A methionine in a loop of the target, the ethyl tert-butyl ether degradation protein EthD from Nocardia, lay at the heart of the binding site. An 84-residue minibinder gathered several side chains around it, mostly from its second and third helices.

Target sequence: MANSKMLVFSNAVAGQDDAFNEWYDTRHLADVTAVPGVRGGERYDLVPGPGDPPHRYLAVYELSGDPGKVLEAFRARAATGEIALSPALDMSTLAVSVWRARGSVD

Starting binder sequence: NSLMEEFLKIVKEFESNPSIAWFFALGGYPETKEEQEKALVDFARFFLKNKEFFKVQYPDVYELMIKILEDEELKELFKENGVN

Computed backbone of the complex, before any changes:
Amino acid sequence: MANSKMLVFSNAVAGQDDAFNEWYDTRHLADVTAVPGVRGGERYDLVPGPGDPPHRYLAVYELSGDPGKVLEAFRARAATGEIALSPALDMSTLAVSVWRARGSVD
Amino acid sequence: NSLMEEFLKIVKEFESNPSIAWFFALGGYPETKEEQEKALVDFARFFLKNKEFFKVQYPDVYELMIKILEDEELKELFKENGVN
């Protein structure tokens, strides 16, 4: 099976990074990884450097199987109220994309 | 129903940003009455689990959904689908 990743970029509402990270670390990672086809997730902070990238936070989720089916399962769990959002998440900054492994072997 | 029409405007607005629509348990734009009612039920269920989020970041959506959940014509739809 080819592995895929879902990349989720986001920022906290200004001044609310502690609440954002607490929600993400203690609730949201687990909620997303409970979706069928999501094997795990890791969070990353932006390292200061050249440029002015628009996002401070990144979550990378490992997907197995058909990414389309995993995304549909995610939507279905959201529709049953099983994925809660924090008021500290600045929803206007959310950017989600799915990436398939390229050139993988074995 | 004018509240349904307002809801559908919100759906169209969110569909212009697929990342947001996808997270709000929205699918494609609902065309039939049955699709519109299902979308409203699904979103109402999501809304009820996330009221503080909407109150802070989408206050117009919050106020609309409070009106929708109290509407006499729509209450039966929500009751039939286990909402509220």

That methionine was the target's Met91. All structures and binding effects described here were computed, and however plausible, none was measured. Each step made one or two substitutions in the incumbent, the best binder so far, and compared the variant with it.

## Step 1: A25G

Binder Ala25, in the loop after helix 2, rested against the target's Ala78 and Ala79. In terms of predicted binding, A25G was an improvement over the starting design, and it was kept. Gly25 only grazed target Arg75, but the backbone of binder Trp22 and Phe23 gained hydrogen bonds to that arginine. Removing the methyl group may have let this stretch of backbone settle more favorably.

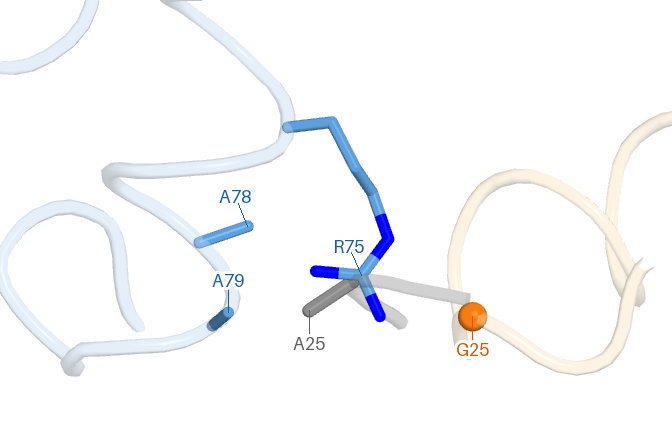
A25G beside target Arg75, Ala78 and Ala79, with the old side chain in gray, the new residue in orange and the target's residues in blue. In every panel, a dashed line is a polar contact in that particular model; the description keeps to bonds found in a majority of the models.

## Step 2: I20W and D42F

Binder Ile20, in helix 2, touched target Met91, while Asp42, in helix 3, had no lasting partner. The pair I20W and D42F was predicted to enhance affinity, and both were carried forward. The binder shifted, with Trp20 still on Met91 and Phe42 against the target's Arg75, Ala76 and Ala79. Binder Ser19 gained hydrogen bonds to the target backbone at Met91, Ser92 and Leu94. Either new ring could have helped by covering more surface.

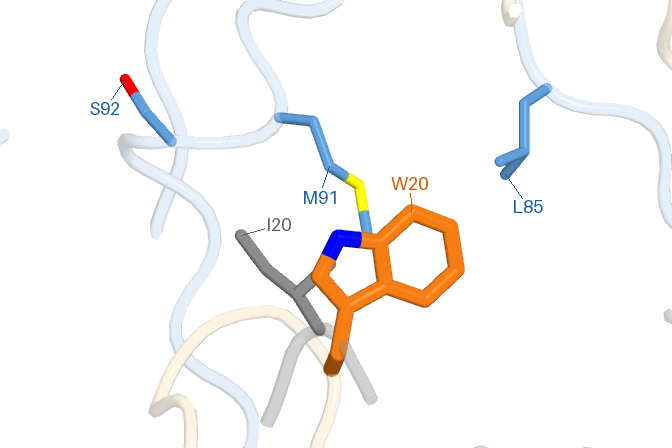
I20W with target Leu85, Met91 and Ser92.

## Step 3: W22I

Trp22, in binder helix 2, lay against the target's Phe74, Ala78, Met91 and Leu94. W22I weakened predicted binding and was set aside. Ile22 met target Leu71, Phe74 and Val96, and its backbone hydrogen-bonded to Arg75. In this background, the smaller side chain apparently could not make up for the indole's reach across the site.

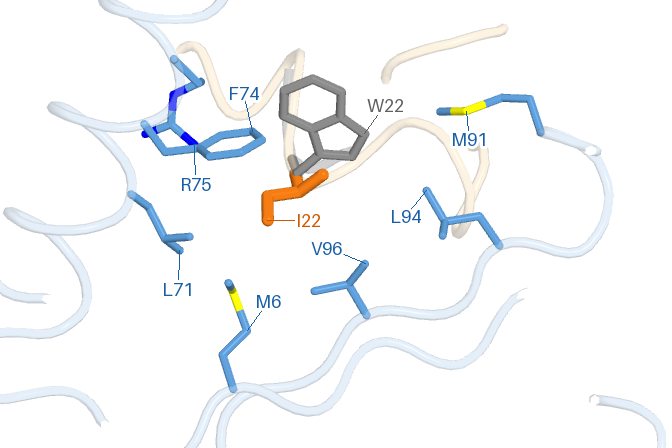
W22I among target Leu71, Phe74, Arg75, Met91, Leu94 and Val96.

## Step 4: F23E and F42V

Binder Phe23 touched target Arg75 and bonded to it through the backbone, while Phe42 covered the target's Arg75, Ala76 and Ala79. The binder bearing F23E and F42V was predicted to stick far worse than the incumbent. It could not be placed reliably on the target. A charge near a nonpolar surface and the loss of aromatic bulk were both plausible causes.

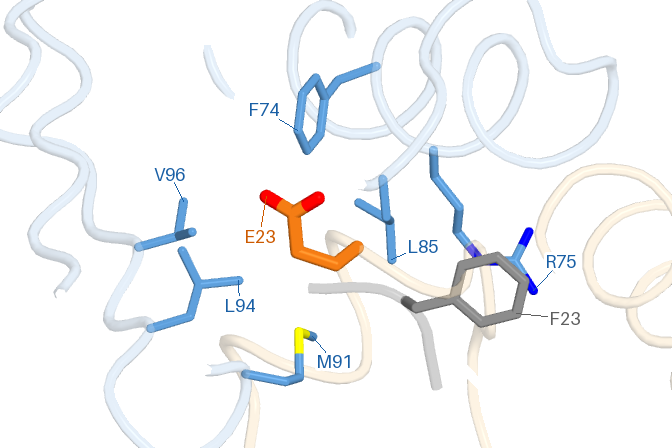
F23E, laid onto the earlier design's pose, near target Phe74, Arg75, Met91 and Leu94.

## Step 5: W20I

W20I returned binder Trp20, which leaned on target Met91, to isoleucine. With it introduced, computed affinity fell sharply, so Trp20 stayed. Ile20 still touched Met91, but binder Ser19 traded its hydrogen bonds to the target's Met91, Ser92 and Leu94 for one to the backbone of Val96. The tryptophan therefore mattered in this incumbent, perhaps by supporting the position of helix 2.

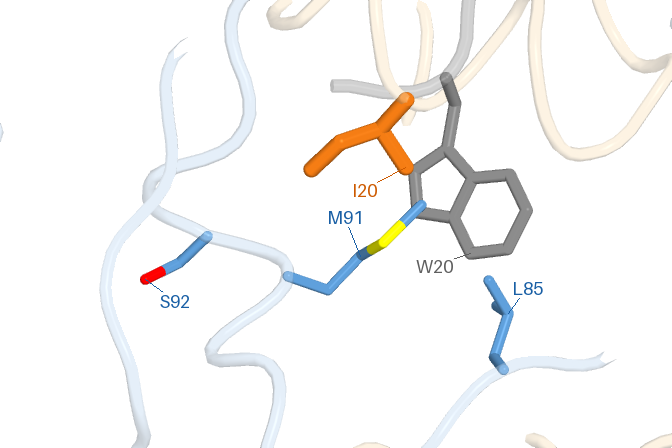
W20I with target Leu85, Met91 and Ser92.

## Step 6: F42D and Q57N

In binder helix 3, Phe42 lay on target Arg75, Ala76 and Ala79, and Gln57 hydrogen-bonded to the target backbone at Pro87, Leu89 and Met91. Modelled against the target, the variant with F42D and Q57N showed a loss in affinity and was dropped. Asp42 found no stable contact, and Asn57 reached only Pro87. The shorter amide probably spanned the loop poorly, though losing Phe42 may also have counted.

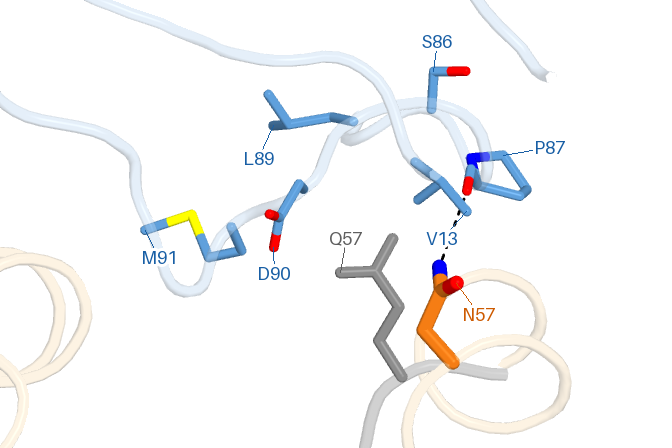
Q57N beside target Pro87, Leu89, Asp90 and Met91.

## Step 7: W20I and Q57V

Binder Trp20 touched target Met91, and Gln57 bonded to the backbone of the same target loop. For predicted binding, W20I with Q57V was a large step backward from the incumbent. No dependable bound arrangement emerged. A valine side chain cannot form hydrogen bonds, but W20I had been costly alone, so the share due to Q57V remained unknown.

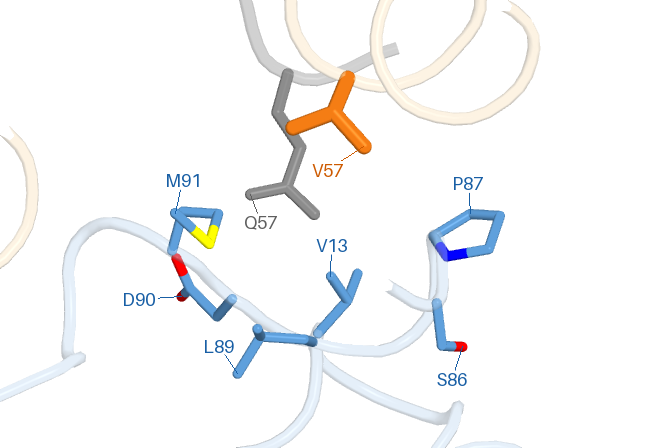
Q57V beside target Pro87, Leu89, Asp90 and Met91.

## Step 8: W20I and W22I

Both tryptophans of binder helix 2 touched target Met91, with Trp22 also covering Phe74, Ala78 and Leu94. The combination of W20I and W22I was computed to be affinity-enhancing, and it became the incumbent. The binder moved, leaving Ile20 on Met91 and seating Ile22 against target Leu71, Phe74 and Arg75. Binder Ser19 gave up its earlier hydrogen bonds, met target Ala95 and Val96, and bonded to the latter's backbone.

Each substitution had been unfavorable alone. Shrinking both side chains may have allowed a fit that either remaining tryptophan obstructed, which is why neighboring positions are worth testing together.

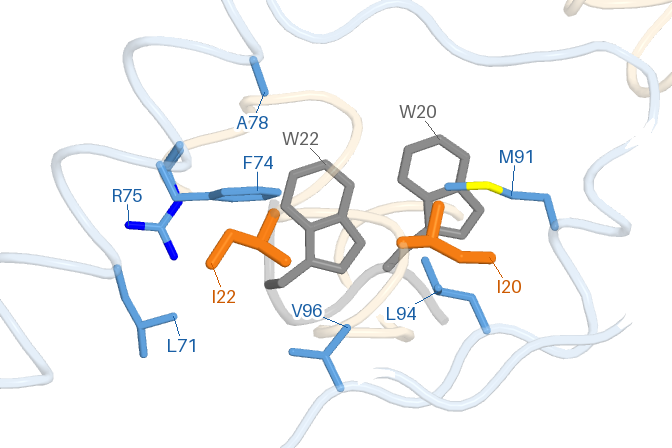
W22I and W20I with target Leu71, Phe74, Arg75, Met91 and Val96.

## Step 9: F23V and E52M

Binder Phe23 now nestled among the target's Phe74, Met91, Leu94 and Val96, while Glu52, in helix 3, touched target Pro87. Together, F23V and E52M weakened modelled binding and were not kept. Val23 contacted target Leu85, Met91 and Leu94 but missed Phe74 and Val96, and Met52 only brushed Pro87. Valine probably underfilled the nonpolar patch, although the two effects were not separated.

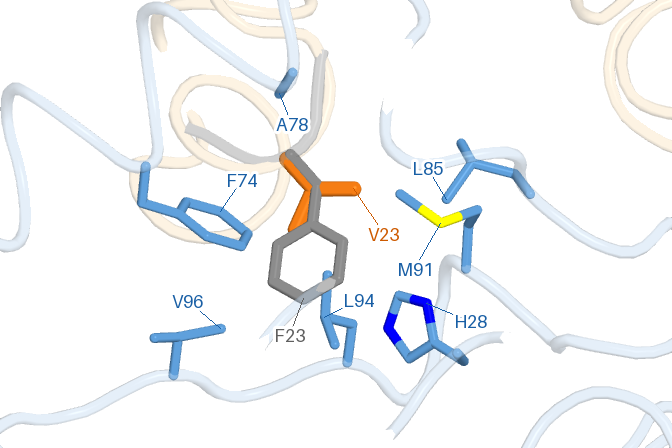
F23V among target Phe74, Leu85, Met91, Leu94 and Val96.

## Step 10: I22E and G25A

Binder Ile22 sat against target Leu71, Phe74 and Arg75, and Gly25 skimmed the target's Arg75, Ala78 and Ala79. The binder carrying I22E and G25A was expected to hold the target far less well than the incumbent. Its placement was too uncertain to read contacts from. Burying a carboxylate could have been costly even near an arginine, but so could the added methyl group.

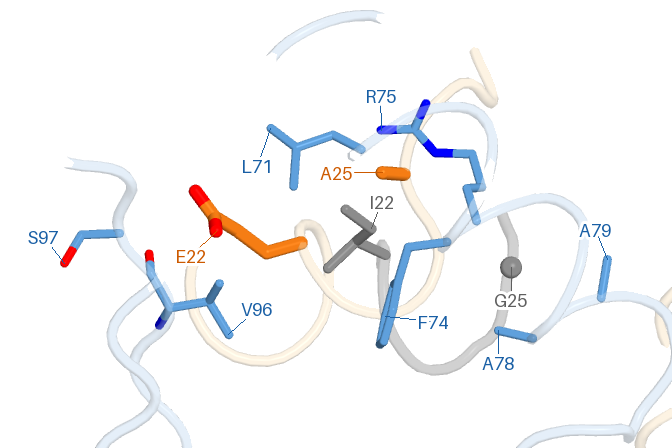
I22E and G25A, laid onto the earlier design's pose, near target Leu71, Phe74, Arg75, Ala78 and Ala79.

## Step 11: G25A

G25A alone added a methyl group where binder Gly25 lightly met target Arg75, Ala78 and Ala79. Predicted affinity dropped steeply, and glycine was retained. Ala25 pressed on Ala78 and Ala79, while binder Phe23 lost target Met91. As step 1 also suggested, the methyl may have acted as a wedge, making local contacts at the expense of the wider fit.

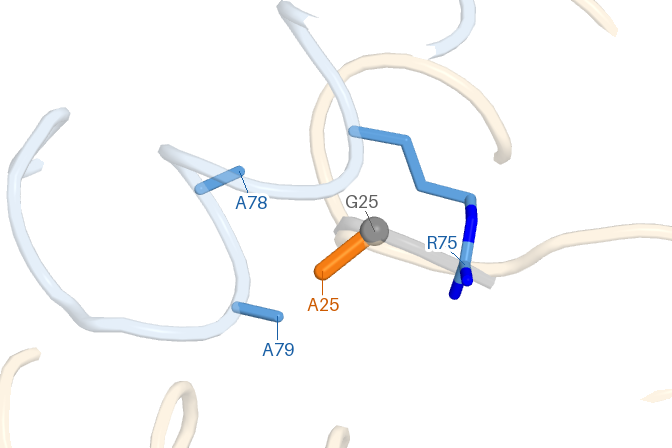
G25A beside target Arg75, Ala78 and Ala79.

## Step 12: F46I

Phe46, in binder helix 3, bridged the target's Ala78 and Leu85. Variant F46I, assessed against the target, gave a large predicted loss in affinity and was discarded. Ile46 touched only target Ala79, and contacts along binder helix 2 rearranged. The shorter, branched side chain seemed unable to span the gap between the target's helix and loop.

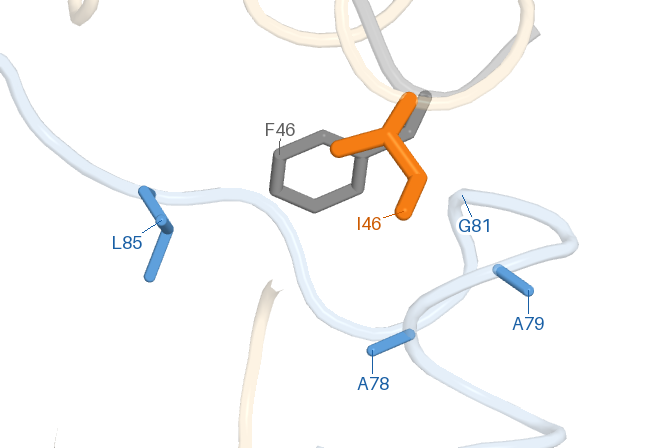
F46I with target Ala78, Ala79, Gly81 and Leu85.

## Step 13: I20Q and L26I

Binder Ile20 rested on target Met91, while Leu26, in a binder loop, scarcely reached target Arg75. In computed binding, I20Q with L26I was a major setback from the incumbent. Gln20 kept the Met91 contact and added a hydrogen bond to its backbone, and Ile26 still grazed Arg75. Binder Ser19 lost touch with target Leu94, but the contacts did little to explain so large a loss.

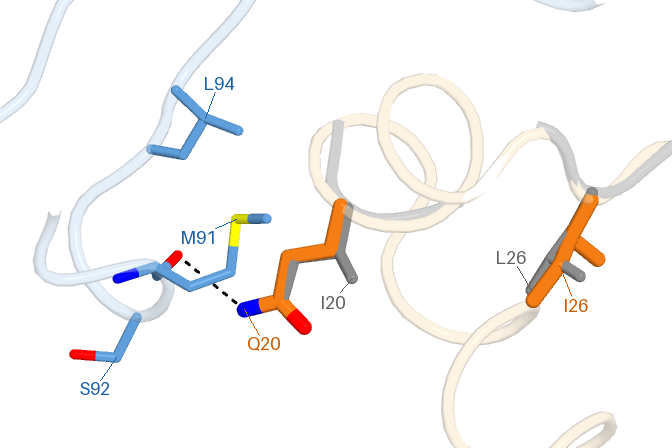
The I20Q and L26I variant near target Met91, Ser92 and Leu94.

## Step 14: L26W

L26W enlarged binder Leu26, which had only a glancing contact with target Arg75. The prediction marked it as strongly affinity-reducing, and leucine stayed. Trp26 made no persistent contact, while binder Ile22, Phe23 and Phe24 lost target Leu71, Val96 and Leu85, respectively. The bulky ring may have disturbed the loop and, through it, helix 2.

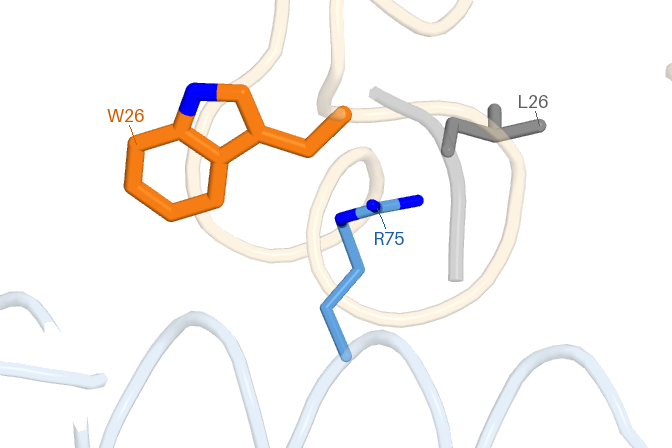
L26W beside target Arg75.

## Step 15: F53W

Phe53, in binder helix 3, lay against the target's Leu85 and Met91. F53W greatly weakened predicted binding, leaving the incumbent unchanged. With no trustworthy model of the complex, the cause was uncertain, but the space occupied by a phenyl ring may have been too tight for an indole.

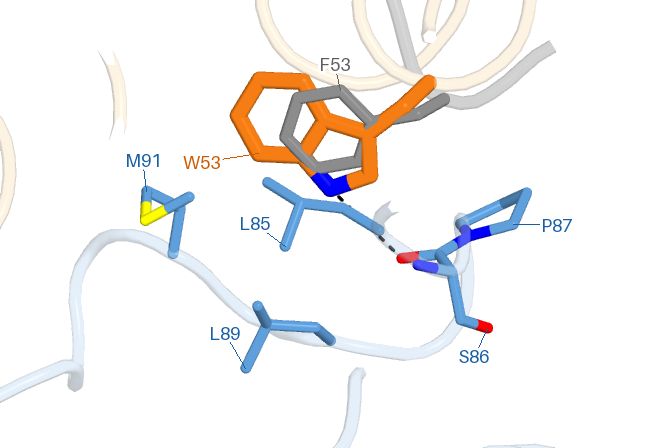
F53W among target Leu85, Ser86, Pro87, Leu89 and Met91.

## Step 16: I22L

Binder Ile22 contacted the target's Leu71, Phe74 and Arg75. The binder bearing I22L was predicted to stick better than the incumbent, and replaced it. Leu22 kept Phe74 and Arg75 but no longer touched Leu71, so extra contacts did not account for the gain. Leucine branches farther from the backbone and generally suits helices better, which may have eased the fit.

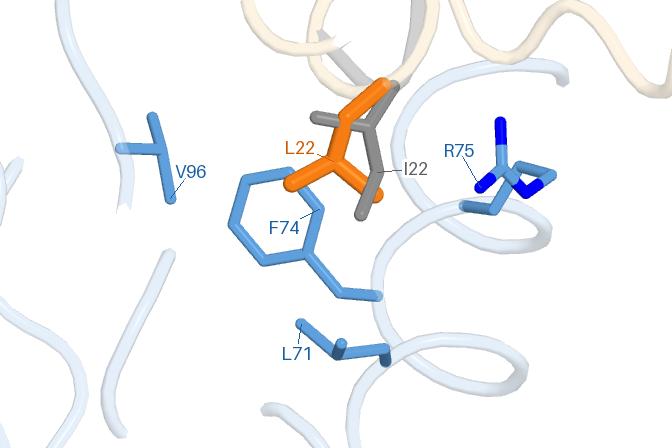
I22L with target Leu71, Phe74, Arg75 and Val96.

## What the predictions favored

The best design overall came from step 16. It differed from the start by W22L, A25G and D42F, had a confidently modelled interface, and was predicted to bind far better.

Final binder sequence: NSLMEEFLKIVKEFESNPSIALFFGLGGYPETKEEQEKALVFFARFFLKNKEFFKVQYPDVYELMIKILEDEELKELFKENGVN

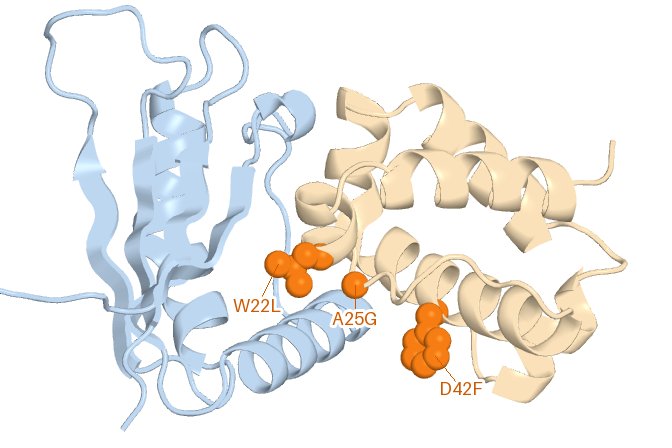
The whole final complex, with the target in pale blue, the binder in pale orange and the side chains that differ from the start as orange spheres.

The predictions favored a nonpolar collar around target Met91, formed by binder Ile20, Phe23, Phe24, Phe53 and Tyr58. Along the target helix bearing Phe74, Arg75 and Ala78, they favored leucine at binder position 22, glycine at 25 and phenylalanine at 46. Positions 20 and 22 were best chosen together: two aliphatic side chains did better than two tryptophans, and mixed pairs did worse than either. Binder Phe42 was retained, but it lay outside the final interface and was never tested alone.

Polar binder residues complemented this core by hydrogen-bonding to the target's backbone: Ser19 to Val96, Lys49 to Thr80, Asn50 to Leu85, and Gln57 to Pro87, Leu89 and Met91. Of these, only Gln57 was varied.

The clearest things to avoid in the binder, by prediction, were alanine at 25, tryptophan at 26 or 53, and isoleucine at 46. Glutamate at 22 or 23, valine at 23, glutamine at 20 and shorter side chains at 57 also looked unfavorable, although that evidence came only from paired substitutions.